The target is a GNAT family acetyltransferase from Barrientosiimonas.

Target sequence: MSDVTPTPDAAVRTARVTDAPDMGVLQAQAWHHDYSGTLPQDVLAELSPDLFTATWQASLQDPPSTVHRALVATEADRVVGLAAIGPTDEPGVGELLVLTVDPSARRRGHGSRLLNAAVDTLRANDFREIRAWVPATDEQTRTFLQAAGVAPDGAFRDRELGSSPDLLREVRLVAGIVDE

Starting nanobody, numbered sequentially along the chain: EVQLVESGGGLVQPGGSLRLSCAASGVTSPNASMGWFRQAPGKGREFVATHPGYSSPGRTNYADSVKGRFTISRDNAGNSVYLQMNSLRAEDTAVYYCLFRIFSDLPNFDINDYWGQGTQVTVSS

Structure prediction before any mutation:
Amino acid sequence: MSDVTPTPDAAVRTARVTDAPDMGVLQAQAWHHDYSGTLPQDVLAELSPDLFTATWQASLQDPPSTVHRALVATEADRVVGLAAIGPTDEPGVGELLVLTVDPSARRRGHGSRLLNAAVDTLRANDFREIRAWVPATDEQTRTFLQAAGVAPDGAFRDRELGSSPDLLREVRLVAGIVDE
Amino acid sequence: EVQLVESGGGLVQPGGSLRLSCAASGVTSPNASMGWFRQAPGKGREFVATHPGYSSPGRTNYADSVKGRFTISRDNAGNSVYLQMNSLRAEDTAVYYCLFRIFSDLPNFDINDYWGQGTQVTVSS
Repeated sequence: MSDVTPTPDAAVRTARVTDAPDMGVLQAQAWHHDYSGTLPQDVLAELSPDLFTATWQASLQDPPSTVHRALVATEADRVVGLAAIGPTDEPGVGELLVLTVDPSARRRGHGSRLLNAAVDTLRANDFREIRAWVPATDEQTRTFLQAAGVAPDGAFRDRELGSSPDLLREVRLVAGIVDE
Repeated sequence: EVQLVESGGGLVQPGGSLRLSCAASGVTSPNASMGWFRQAPGKGREFVATHPGYSSPGRTNYADSVKGRFTISRDNAGNSVYLQMNSLRAEDTAVYYCLFRIFSDLPNFDINDYWGQGTQVTVSS
């Protein structure tokens, strides 16, 4: 509220293909920061800025559908967060596909601005519900989403990655995004 | 859907060589990595080697137990992966599984491992 800093510039916008290198670096840093204790080493060894950059370039150049949208959060012109949304196989239900904020820029409202923009975009495309799958061990993301009203509905899924002896459990969080 | 066809396993004497092949069909991603894992009886699945996709300029990775003896390579199209196994030892005996690791096309980045049915490698005198 009383902000003396001249940064009018915490903003969210649609991602551009030219953002892909910044998005790639950001996502690799966040994954290593958040998941190094969870993912097998053979998986982590492949999660590089170059992998994520190439993947974002492809998706931004040729989006899977007209409903898919990638968003970036900025401080001034620096990309400090990203999110993406898309449809599900259930009519009226959209998905928050990724929500990531640079670890060094967390707790400055970027996550909330990205989530609000994602919800607004889904709402504008007539979606009534937003869903997200979150690793059960990612307490930080689950706590953030729950504080924003996106809460577990009891669904989960398990997957096996690489050499890990344990299944990776993800839980589903959901919220209605229309009035009443 | 991804389908994987493996070949090249068999019985070989210690010190010998084998070349495993795996071809992926169906949808492929330029960022998919391909590789090999193995599982000996009564043991967990063990990483052997991976080769990243051509549009992702990362590097090949090997388990320490196979470095210098095994070489992974990939064809120009990126849909087939090969494992040249030299100087084979009894402890290399296992079922070898081809891995096709898709990093989902963004914006939904996710990691999905697809596995072949396996090919038996037996190193025995």

Every structure and binding outcome here comes from prediction, and none from measurement.

The first variant makes two replacements in the binder's CDR3, R101I and L106V. R101 forms salt bridges with target D42 and E46 and rests on V43, while L106 contacts target W56 and hydrogen-bonds to S59 through its backbone. Should both be made, predicted recognition of the target deteriorates sharply, so the starting design remains the baseline. No reliable pose emerges. Losing the positive charge beside two acids is a plausible cause, though L106V may contribute.

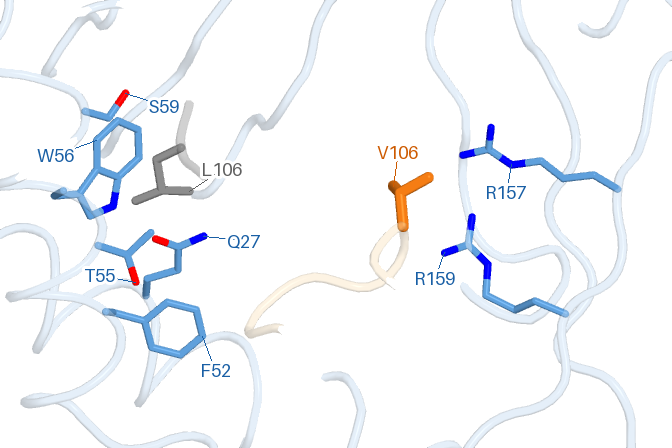
L106V laid onto the earlier pose near target W56 and S59, with the old side chain gray, the new one orange and target residues blue. These views use one predicted model apiece and draw its polar contacts as dashes; the text follows the consensus of the predictions, so the two can differ.

D113F replaces a CDR3 aspartate that hydrogen-bonds to the backbone of target G162. Introducing it greatly lowers predicted affinity, and it is dropped. The model cannot place this binder with confidence, perhaps because a bulky ring cannot supply that bond.

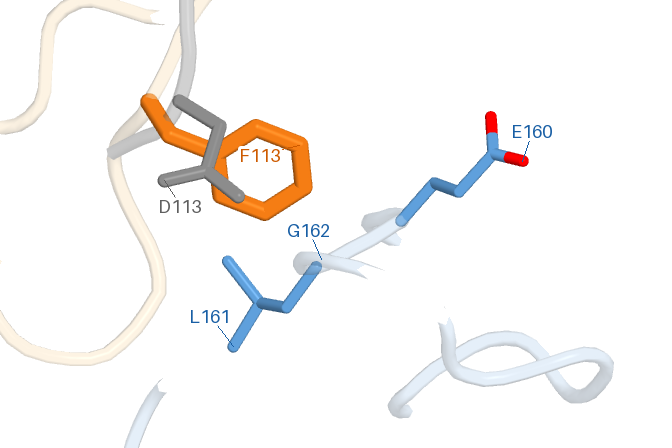
D113F laid onto the earlier pose beside target E160, L161 and G162.

In CDR2, S56Y replaces a serine that only grazes target D50 and L51. Against the target, this form is predicted to perform better and becomes the baseline. The tyrosine lies against target L51 and A54, probably covering nonpolar surface that serine is too short to reach.

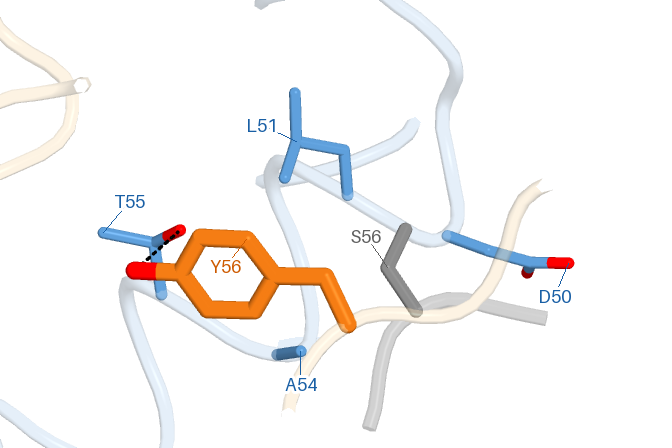
S56Y with target D50, L51, A54 and T55.

L106P and I111L come together in CDR3. L106 now only brushes target T55, W56 and S59, while I111 contacts target V43, L47 and L161 and makes a backbone hydrogen bond to R159. Per the model, the pair probably lowers affinity, so neither is kept. P106 meets target T55 and S59. L111 retains R159 and L161 but loses V43 and L47, and binder F103 leaves target E46. Thinner packing on that helix may explain the decline.

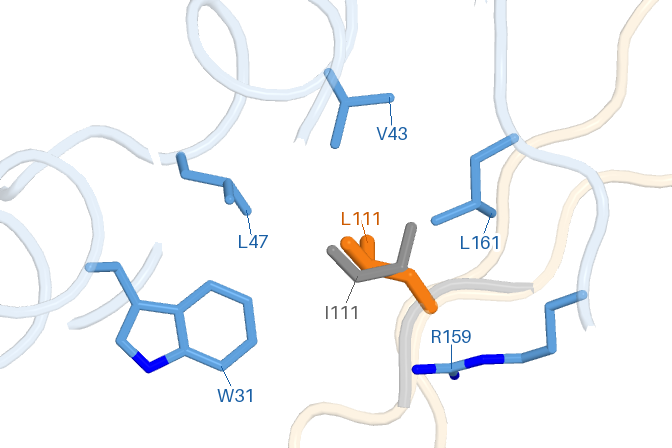
I111L with target V43, L47, R159 and L161.

The next variant combines T50Y in CDR2 with N108V in CDR3. T50 skims target E46, and N108 rests on target L97. With both made, predicted recognition deteriorates severely, and the baseline stands. There is no dependable pose, so contacts cannot explain the result or single out either replacement.

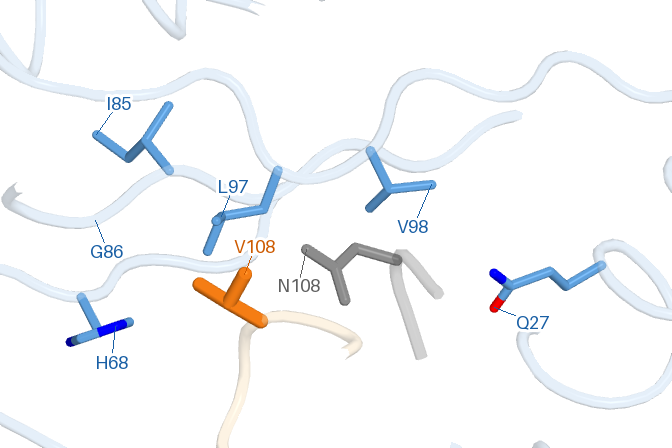
N108V laid onto the earlier pose near target L97 and V98.

F103L and F109M exchange two CDR3 rings for aliphatic side chains. F103 lies against target E46, L47 and L51, and F109 against target W31 and F52. Introducing the pair lowers computed affinity, and it is discarded. L103 holds only L51 and M109 only W31, although binder P57 gains target A54. The broad rings seem to span more of this largely hydrophobic surface.

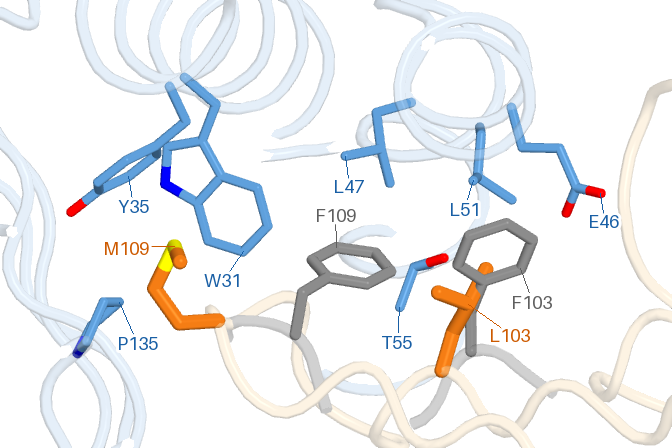
F103L and F109M with target W31, E46, L47 and L51.

P107R and N108Y alter CDR3 neighbours that touch target W56 and L97, respectively. This form is predicted to outperform the baseline and takes its place. R107 forms a salt bridge with target E95 and contacts L97, despite the like charge of R157 nearby. Y108 makes a backbone-to-backbone hydrogen bond with target L97 and lies against V98 and P135. Binder Y56 gains target D50, while binder R101 loses a bond to the backbone of target D42. A firmer hold on the target's strands is a likely reason, but the credit cannot be divided.

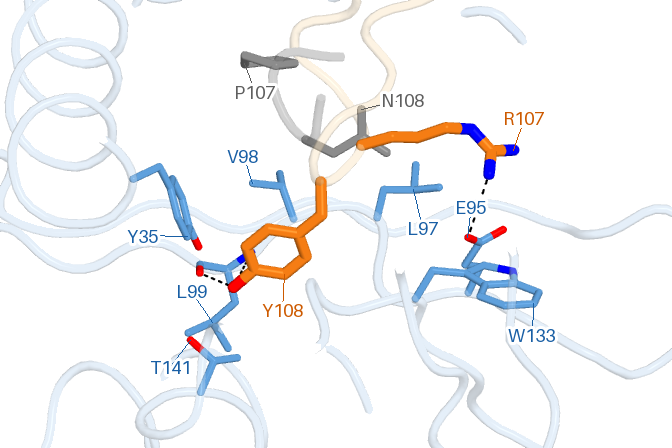
P107R and N108Y near target E95, L97 and V98, with the old binder laid onto the new pose.

Y56R replaces the CDR2 tyrosine, which now covers target D50, L51 and A54. The model suggests that it lowers affinity, so tyrosine stays. R56 gains a salt bridge to target E46 and keeps L51 but leaves D50 and A54, the latter now touched by binder P57. The added charge pair apparently does not repay the lost ring packing.

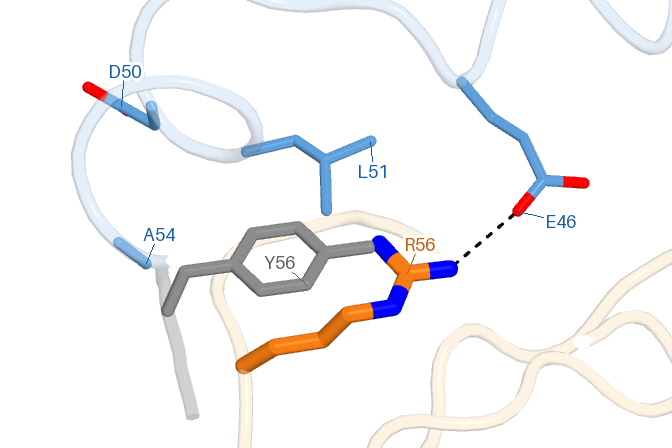
Y56R with target E46, D50, L51 and A54.

R101L, L106F and N112T all fall in CDR3. R101 still pairs with target D42 and E46, L106 contacts target W56, S59 and P64, and N112 grazes target R159. Should all three be made, modelled recognition deteriorates drastically, and none is carried forward. No trustworthy pose is found. This echoes the variant containing R101I and points toward the arginine's charge, though both variants also change L106.

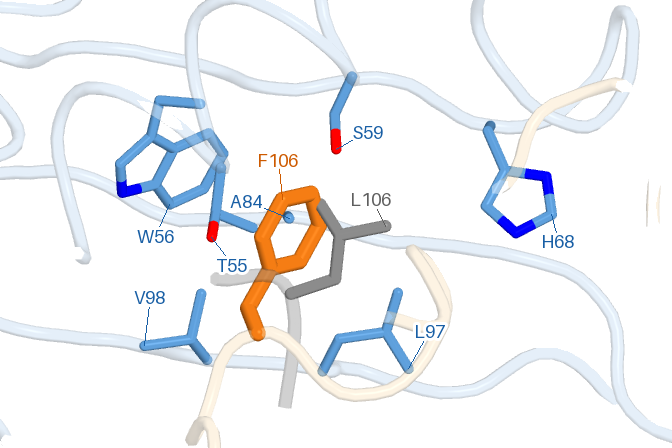
L106F with target T55, W56, S59 and L97.

F109L changes a CDR3 ring that now sits among target Y35, L39, P135 and L168, with a backbone hydrogen bond to R159. Introducing it reduces predicted affinity, so the baseline holds. L109 keeps that bond and gains target W31 but loses L39 and L168. The pose shifts, bringing binder L106 onto target L51 and F52 and breaking the salt bridge from binder R107 to target E95. Leucine is probably too small to fill this pocket.

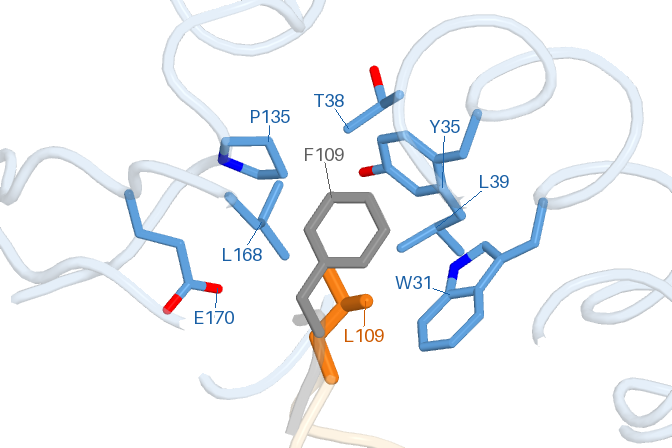
F109L with target W31, Y35, L39, P135 and L168.

Another CDR3 variant carries Y108R, F109W and I111M. Y108 engages target L97, V98 and P135, F109 occupies the pocket just described, and I111 touches target L161. Against the target, this form is computed to perform far worse and is set aside. Neither R108 nor W109 makes a lasting contact, and binder R107 loses target E95. M111 reaches target W31, V43 and R159, and binder D110 pairs with target R157 but nears the like-charged E170. These new contacts apparently cannot make up for two displaced aromatic anchors.

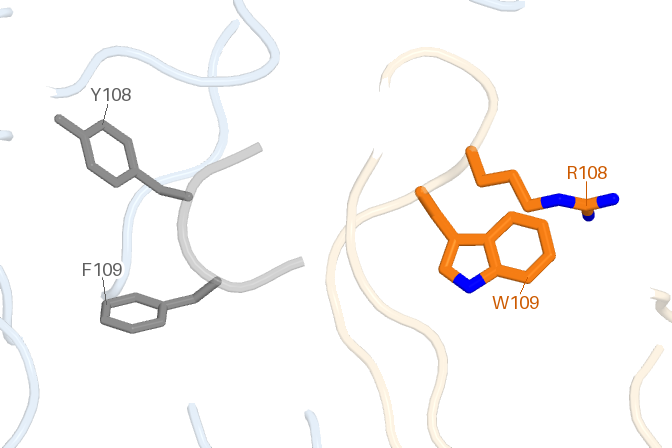
Y108R and F109W, with the old binder laid onto the new pose and no target residue close enough to draw.

Y56S, I102D and R107Q span CDR2 and CDR3. Y56 covers target D50, L51 and A54, I102 has no stable contact, and R107 pairs with target E95 and touches L97 near R157. Per the model, the trio probably boosts affinity, and it becomes the baseline. In a shifted pose, Q107 hydrogen-bonds to target T55 and S59, rests against T55 and W56, and bonds through its backbone to Q27. Binder L106 settles onto target W31, L47 and L51, while S56 and D102 make no persistent contact. The neutral amide seems well suited to these polar partners, although its effect is not isolated.

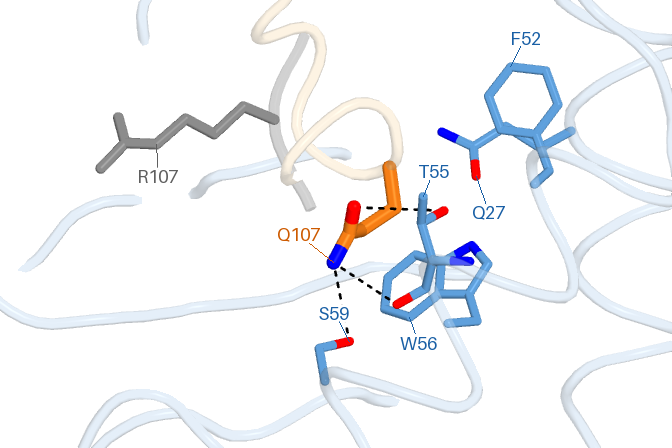
R107Q near target Q27, T55, W56 and S59, with the old binder laid onto the new pose.

Q107P and Y108P replace that glutamine, with its hydrogen-bond network, and the adjacent tyrosine, now against target W56, A84 and L97. With both made, predicted recognition deteriorates greatly, and they are dropped. The pose moves, leaving P107 on target W56 and P108 on F52 and T55, while binder L106 loses target W31, L47 and L51. Proline cannot donate hydrogen bonds, and two in a row probably constrain the loop's shape.

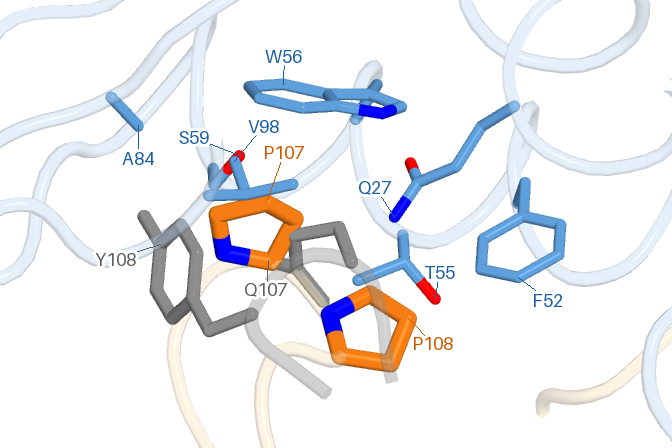
Q107P and Y108P with target Q27, F52, T55 and W56.

Y54W in CDR2 accompanies S104G in CDR3. Y54 has no regular partner, and S104 brushes target T55. Introducing the pair sharply lowers modelled affinity, leaving the baseline in place. In an altered pose, W54 contacts target S59, P63, P64, H68 and R69, and G104 skims target E95 and L97. Binder L106 loses target W31 and L47, and binder Q107 loses target Q27. The new patch seems to come at the expense of CDR3's seating.

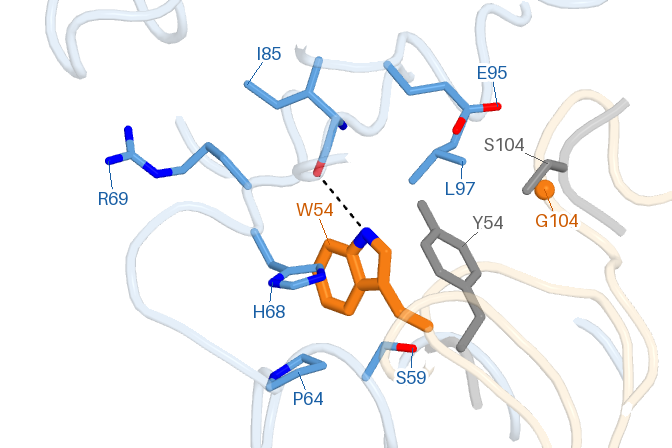
Y54W and S104G near target S59, P64, H68 and L97, with the old binder laid onto the new pose.

Y108A removes the CDR3 ring lying against target W56, A84 and L97. This form is predicted to perform worse than the baseline and is not kept. A108 only grazes target L97 and R157. Binder I111 gains target L47, but binder L106 loses target W31 and L47, and framework R45 loses its bond to target G162. The tyrosine probably both fills space and steadies the surrounding loop.

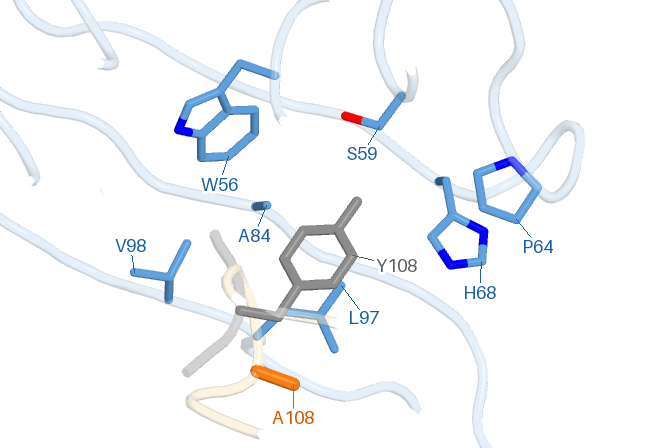
Y108A with target W56, A84, L97 and V98.

The best design overall comes from the Y56S, I102D and R107Q variant. It differs from the start by I102D, P107Q and N108Y, and is predicted to bind far better, with a confidently modelled interface.

Final sequence: EVQLVESGGGLVQPGGSLRLSCAASGVTSPNASMGWFRQAPGKGREFVATHPGYSSPGRTNYADSVKGRFTISRDNAGNSVYLQMNSLRAEDTAVYYCLFRDFSDLQYFDINDYWGQGTQVTVSS

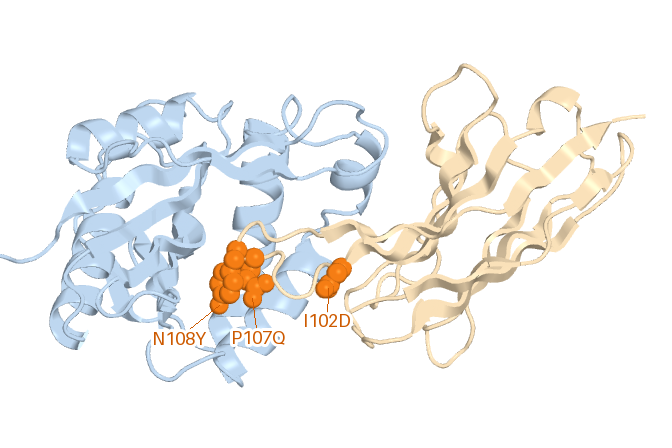
The final complex, with the target pale blue, the binder pale orange and side chains that differ from the start as orange spheres.

The predictions favor a binder whose CDR3 carries most of the interface with hydrophobic side chains. F103 and L106 cover target L47 and L51, with L106 also reaching W31 and F52. Y108 lies against target W56, A84 and L97, and F109 fills the pocket lined by target W31, Y35, L39, P135 and L168. Single replacements support large rings at both 108 and 109.

Around this core, the favored design pairs a positive R101 with target D42 and E46, and a neutral polar Q107 with target Q27, T55 and S59. Binder I111, D113 and framework R45 hold the target stretch from R159 to G162. Tyrosine at binder position 56 helps in an earlier pose, but the best design does without it.

The models argue against phenylalanine at binder position 113 and smaller side chains at 108 or 109. On the weaker evidence of combined replacements, they also disfavor an uncharged 101, paired prolines at 107 and 108, and new contacts that pull CDR3 from its seat.